Q: How can a binder cover a greasy patch that is ringed by charged side chains? That is the problem posed by this HTH hxlR-type domain-containing protein from Bacteroidota.

The target is: MAKDFSKKKLCTDRCPLRIVMDRFGDKWSILIIMALSENGIMRFNELSTCIDGISLKVLSSTLRALEEDGFITRTVYPEVPPRVEYELSSIGHEMVPYIKEISEWAIRNFRTKLL

The starting nanobody is: EVQLVESGGGVVQPGGSLRLSCAASGFPISLNLMYWYRQAAGIERELIASIYLSGITEYVDSVKGRFTISRDNSENTMYLQMNSLRAEDTGLYYCAKMRWIFSAGGFLPDEAGYWGQGTLVTVSS

Backbone model:
């Protein structure tokens, strides 16, 4: 008996799996999510300092993508100059345990030295 | 604010048992890699037990089979059940929460970055 794979829908435009894979496949997205998870609300310069080696262009574009996909919330406070803060959205917070589980699996299997 | 408070230490005879508690606040224990460390006089702190998000546990060889790490997520509390205690188990026991380091190369545990004040365990004959 042959299974009918022709009726199984693959991802279409804006497929939820593709969105998740874009974020898991992008190390900067993962690093920003984890930095916000560990530190709470952060400003652009704080994120830049927290994530060693990220360029300002990459940080800016990655934050835009995360906000657009709904993983973070960007809040602008009406100050002079304006204060801009980033934090995880509820969906962003829900993603963190999966990132941690993969990371812990890697620690156990590849034995990063704990000092 | 992250806080860790150990309790349950005391004086016990060799072969005896103690149960240590680590009450956590400011974060959910269930979403963090947690540790027990101990420190004997004049010695560096020693990692003795870990509990992962998944519930997987790891132990240093000297305590395997005698100590059990566990947690109660509803109480946000971690435990260390210590059986068949020996004189060499005497020391100050700490619970700790892992800290992550972030860089272009990824994010990795640096070392436990948040510690309690410790609870003293004395095993004396």
């Amino acid at each position: 008996m042959a299974k009918d794979f022709s009726k199984k829908k693959l991802c279409t435009d804006r497929c939820p799996l593709r969105i998740v894979m874009d974020r898991f496949g992008d190390k900067w997205s993962i690093l920003i999510i984890m930095a916000l998870s560990e530190n709470g609300i952060m400003r652009f310069n704080e994120l830049s300092t927290c994530i060693d080696g990220i360029s300002l262009k990459v940080l800016s574009s990655t934050l835009r993508a995360l906000e657009e996909d709904g993983f973070i919330t960007r809040t602008v406070y009406p100050e002079v100059p304006p204060r801009v803060e980033y934090e995880l959205s509820s969906i962003g917070h829900e993603m963190v345990p999966y990132i941690k589980e993969i990371s812990e699996w890697a620690i156990r299997n590849f034995r990063t030295k704990l000092l | 604010e992250v806080q860790l408070v150990e309790s349950g230490g005391g004086v016990v005879q060799p072969g005896g048992s103690l149960r240590l508690s680590c009450a956590a606040s400011g974060f959910p224990i269930s979403l963090n890699l947690m540790y027990w460390y101990r420190q004997a006089a004049g010695i560096e702190r020693e990692l003795i037990a870990s509990i992962y998000l998944s519930g997987i546990t790891e132990y240093v060889d000297s305590v395997k089979g005698r100590f059990t790490i566990s947690r109660d997520n509803s109480e946000n509390t971690m435990y260390l059940q210590m059986n068949s205690l020996r004189a060499e188990d005497t020391g100050l026991y700490y619970c700790a929460k892992m800290r992550w380091i972030f860089s272009a190369g990824g994010f990795l545990p640096d070392e436990a970055g948040y510690w309690g004040q410790g609870t003293l365990v004395t095993v004396s004959s």

A: It needs both kinds of chemistry. Numbering each chain sequentially, the binder's CDR3 loop lays F102 and F107 against target L31 and M34, while its K97 pairs with target E38. CDR2 rests on the helix bearing target E104 and R108. All structures and binding outcomes here come from computation, with no experiment behind them.

Q: What do the mutations L33H and L53N do?

A: They are predicted to weaken binding greatly. Binder L33 in CDR1 only grazes target E104, whereas L53 in CDR2 rests on target K100 and E104 and hydrogen-bonds to the latter through its backbone. The candidate has no reliable bound structure, so the cause is unclear.

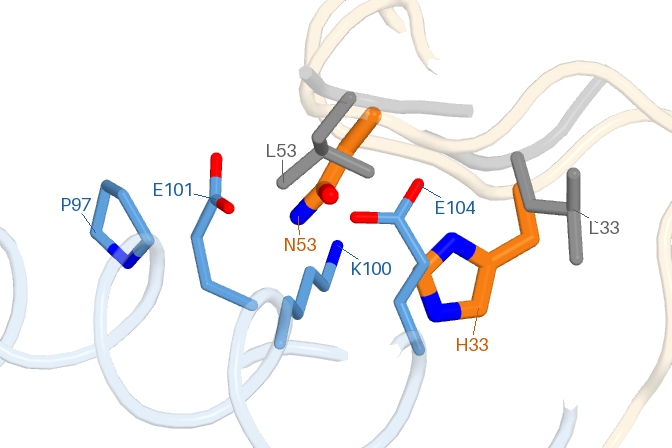
L53N and L33H are shown with target P97, K100, E101 and E104, with old side chains gray, new ones orange and target residues blue. Throughout, dashed lines are the polar contacts of just the one model drawn; a bond that most other predictions lack is treated as absent in the text.

Q: What about W100N, F107L and D110W in CDR3?

A: Predicted affinity falls sharply. Binder W100 lies against target E38 and S103, F107 covers the hydrophobic patch, and D110 has no lasting partner. Shrinking two aromatics may remove too much packing, but the new contacts cannot be modelled with confidence.

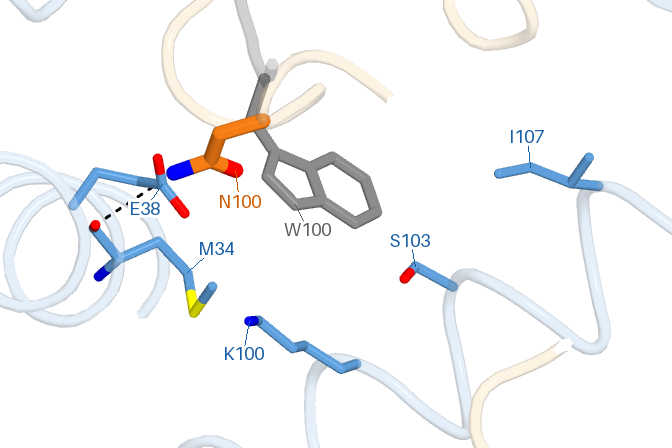
W100N is shown with target M34, E38, K100, S103 and I107.

Q: And N32D, L33Y and F107Q?

A: These are predicted to be tolerated, without gain, so the start remains the working design. Binder D32 forms a salt bridge with target K100, though it sits near the like charge of target E38. Binder Y33 reaches further than leucine, packing against target K100, E104 and I107 and hydrogen-bonding along that helix. Binder Q107 gives up phenylalanine's hydrophobic contacts, a loss that the CDR1 gains plausibly offset.

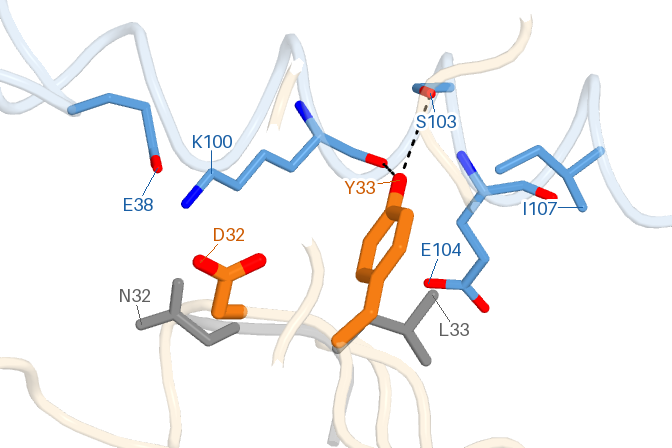
L33Y and N32D are shown with target E38, K100, S103, E104 and I107.

Q: How do S103K and G106Y fare?

A: Predicted affinity is essentially unchanged, and neither is kept. Both CDR3 positions only skim the surface, before and after: 103 near target D52, and 106 near target L31. The loop trades some backbone hydrogen bonds for others.

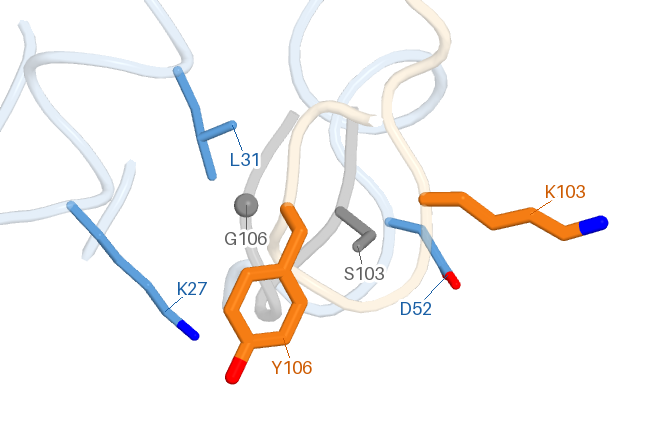
S103K and G106Y are shown with target K27, L31 and D52.

Q: What happens with Y35H, Y52F and E111D?

A: They are predicted to be tolerated, but bring no benefit and are left behind. Binder F52 lies on target E104 and R108 as tyrosine does, suggesting that the hydroxyl is dispensable. Binder positions 35 and 111 have no stable contact in either form.

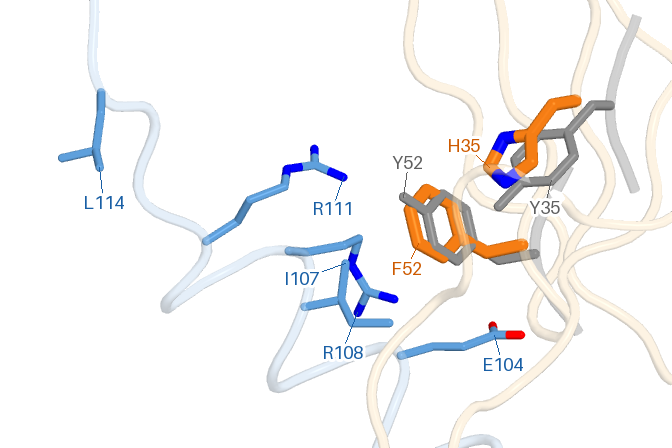
Y52F and Y35H are shown with target E104, I107, R108, R111 and L114.

Q: What of T57I, F107L and E111P?

A: This candidate is predicted to strengthen binding and becomes the working design. Binder L107 still covers target L31 and M34 but no longer reaches target I30 and S103. Binder positions 57 and 111 remain out of contact, while L33 takes over from L53 in packing against target E104. Proline might stiffen CDR3, but the contacts do not explain the gain.

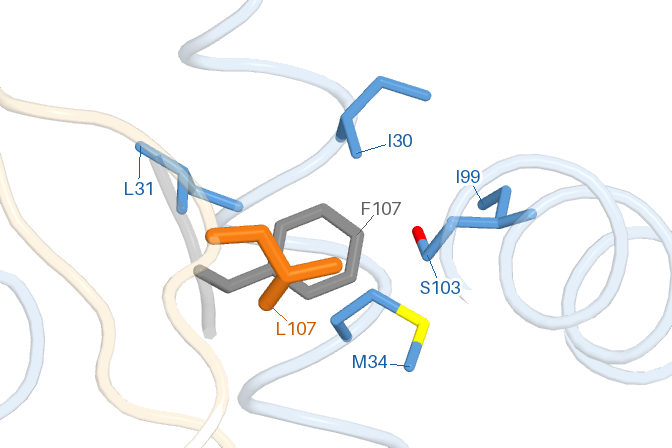
F107L is shown with target I30, L31, M34, I99 and S103.

Q: What if E58I and S103E are added?

A: Predicted affinity is far lower, and the binder cannot be placed reliably. Isoleucine cannot keep binder E58's salt bridge to target R111, and S103E puts an acid where serine rests on target D52. Either lost attraction or new repulsion could be responsible.

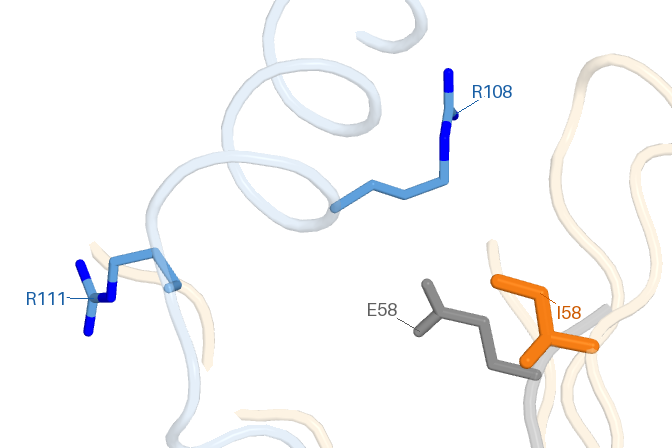
E58I is shown with target R108 and R111.

Q: And G106H with P109L?

A: The pair is predicted to be severely damaging. In the working design, G106 brushes target L31 and P109 sits on target I107. Replacing a glycine and a proline may reshape CDR3, although there is no trustworthy complex to confirm this.

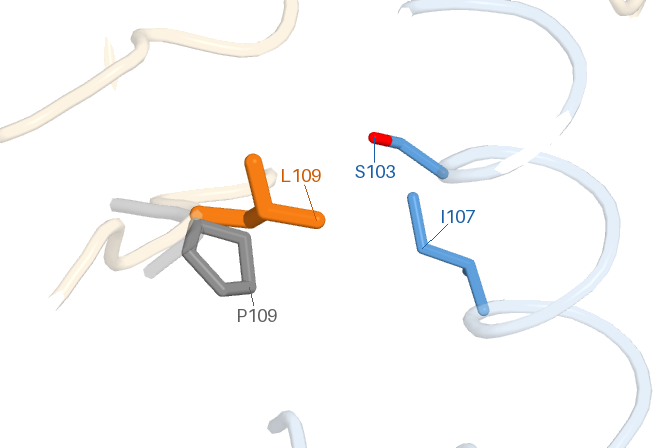
P109L is shown with target S103 and I107.

Q: What do W100S and F102V do?

A: They are predicted to diminish binding drastically. Binder W100 spans target M34, E38, S103 and I107, while binder F102 nestles among target L31, M34, A35, E38, C50 and I51. Smaller side chains probably leave this surface poorly filled, though their placement is uncertain.

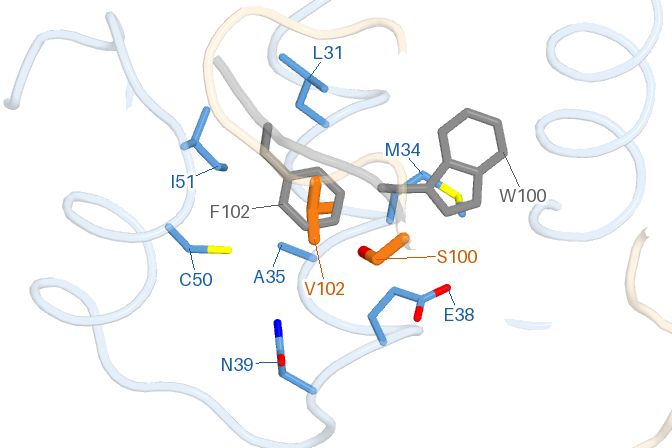
F102V and W100S are shown with target L31, M34, A35, E38, N39, C50 and I51.

Q: How about P28T and P109T?

A: Predicted affinity rises, and both join the working design. Binder position 28 in CDR1 stays clear of the target, and T109 touches target I107 more lightly than proline does. Binder L33 and W100 also lose some packing, so the contacts do not account for the improvement.

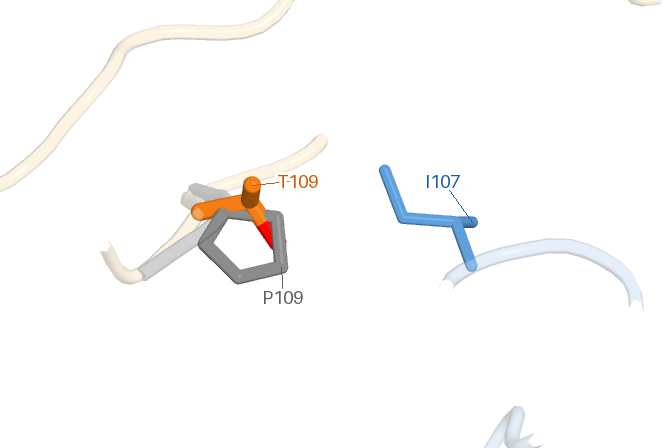
P109T is shown with target I107.

Q: What follows from L53T and G105R?

A: They are predicted to boost binding and are carried forward. Binder L53, by now lying against target P97 and E101, gives way to a threonine that packs against target E104 and adds a side-chain hydrogen bond to the existing backbone one. A small hydroxyl group plausibly suits this acidic spot. Binder R105, like the glycine before it, has no steady partner, but its contribution cannot be separated.

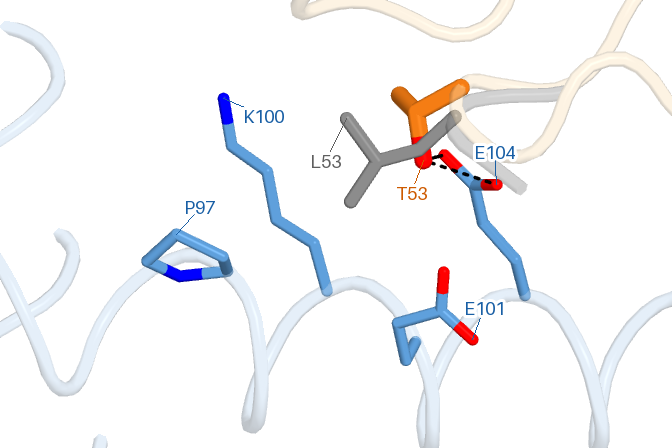
L53T is shown with target P97, K100, E101 and E104.

Q: What about L31F and S103G on the binder?

A: Predicted affinity falls steeply. Binder F31 keeps the backbone hydrogen bond to target K100, and G103 still grazes target D52, but neighbouring A104 loses its packing against target W28 and G53. Glycine may loosen the CDR3 tip, although the phenylalanine could also matter.

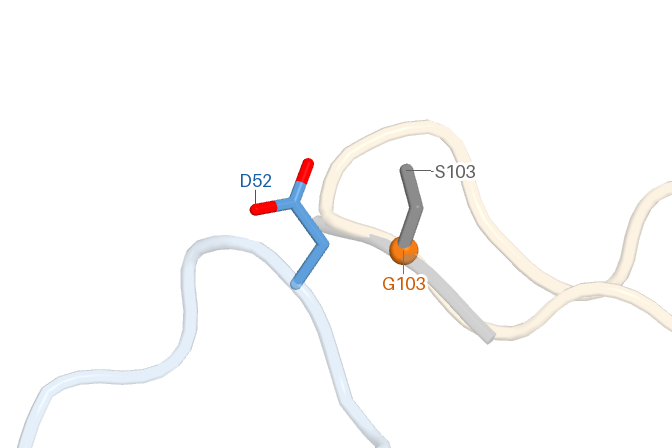
S103G is shown with target D52.

Q: And L31E, L33K and F102I?

A: These are predicted to weaken binding severely. Binder I102 retains much of phenylalanine's packing but loses target C50 and the backbone hydrogen bond to target D52. Binder K33 only skims target E104, where leucine packs, and E31 preserves the backbone bond to target K100. A poorer fit at binder position 102 is one plausible cause.

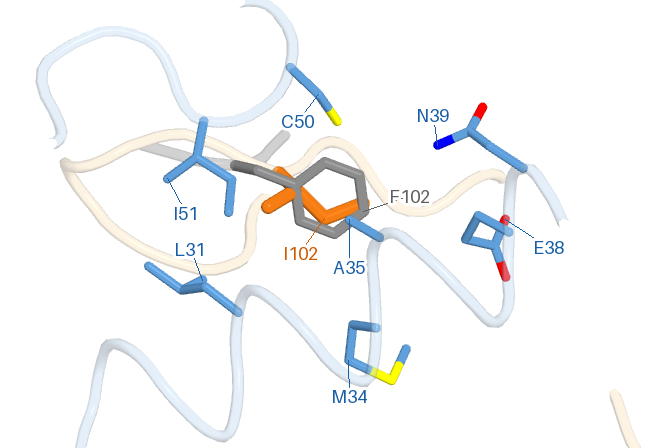
F102I is shown with target L31, M34, A35, E38, N39, C50 and I51.

Q: How do T53V and L107N compare?

A: Predicted affinity is much lower than the working design's. Binder V53 has threonine's shape but lacks the hydroxyl that bonds to target E104. Polar N107 lets go of target L31 and M34, and binder W100 loses target E38. Both mutations may contribute.

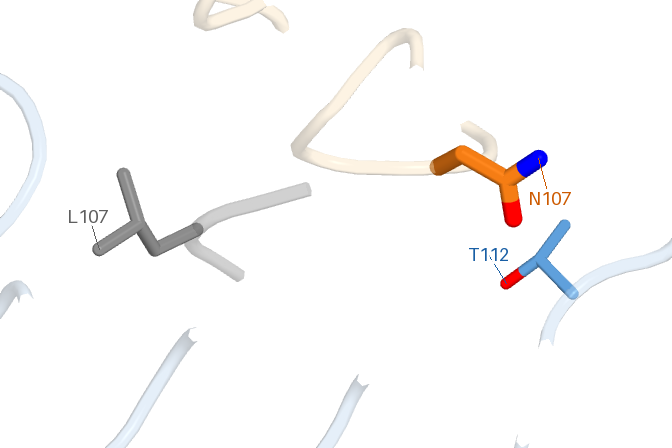
L107N is shown with target T112, with the old binder laid onto the new pose.

Q: What happens with S54Y and L107K?

A: They are predicted to diminish binding greatly. Binder Y54 settles against target E101, which serine hardly reaches, but K107 abandons leucine's contacts with target L31 and M34. A charge is probably ill suited to that greasy surface.

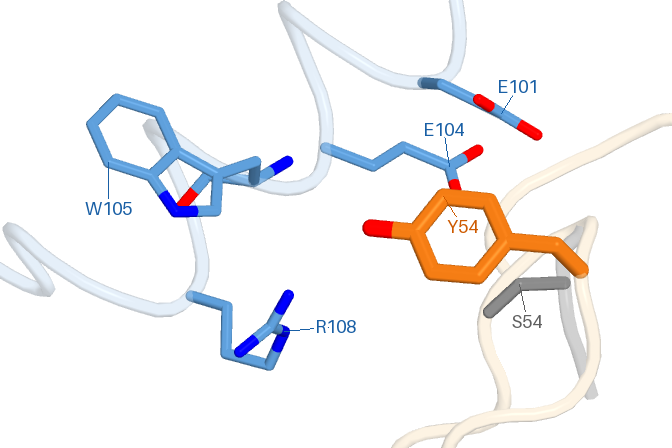
S54Y is shown with target E101, E104, W105 and R108.

Q: And L31W, K97Y and T109Y?

A: The combination is predicted to be highly damaging. Binder W31 keeps its backbone bond and Y109 gains packing against target I107, but Y97 loses lysine's salt bridge to target E38. Binder W100 and F102 also slip off that glutamate, suggesting that the charge pair helps position CDR3.

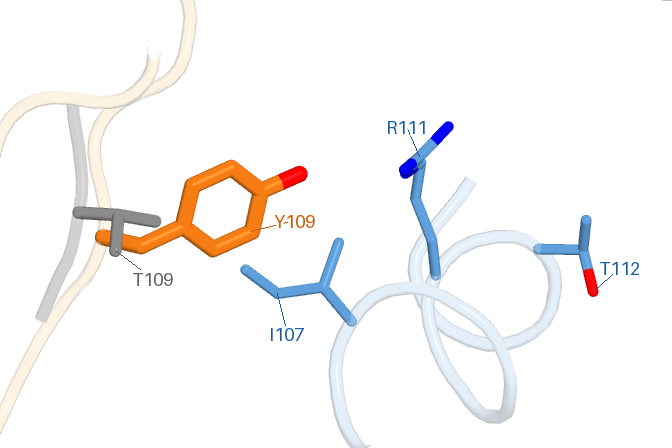
T109Y is shown with target I107, R111 and T112.

Q: Which design comes out best overall?

A: The one carrying P28T, L53T, T57I, G105R, F107L, P109T and E111P. Its predicted affinity is far higher than the start's, with moderate confidence in the modelled interface.

Its sequence is: EVQLVESGGGVVQPGGSLRLSCAASGFTISLNLMYWYRQAAGIERELIASIYTSGIIEYVDSVKGRFTISRDNSENTMYLQMNSLRAEDTGLYYCAKMRWIFSARGLLTDPAGYWGQGTLVTVSS

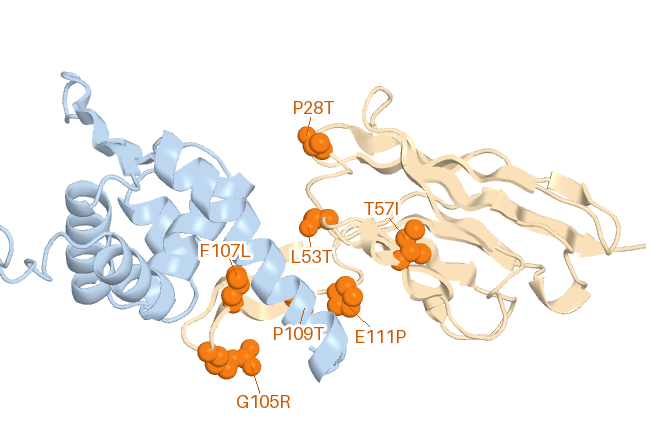
The whole final complex is shown with the target pale blue, the binder pale orange and side chains that differ from the start as orange spheres.

Q: So what does this target want from a binder?

A: The predictions favor a hydrophobic centre with matched polar edges, though mutations come in groups and individual roles are inferred. The centre is the binder's aromatic W100 and F102, plus leucine at 107, over the patch around target L31 and M34. At the edges, binder K97 pairs with target E38, T53 offers a hydroxyl to target E104, and an aromatic ring at 52 lies on target E104 and R108. The backbone of binder F102 and A104 holds target D52.

The predictions argue against shrinking binder 100 or 102, removing the charge at 97 or 58, and placing glutamate or glycine at binder 103. They also disfavor a polar side chain at binder 107, which is tolerated only in a candidate that gains new CDR1 contacts in exchange.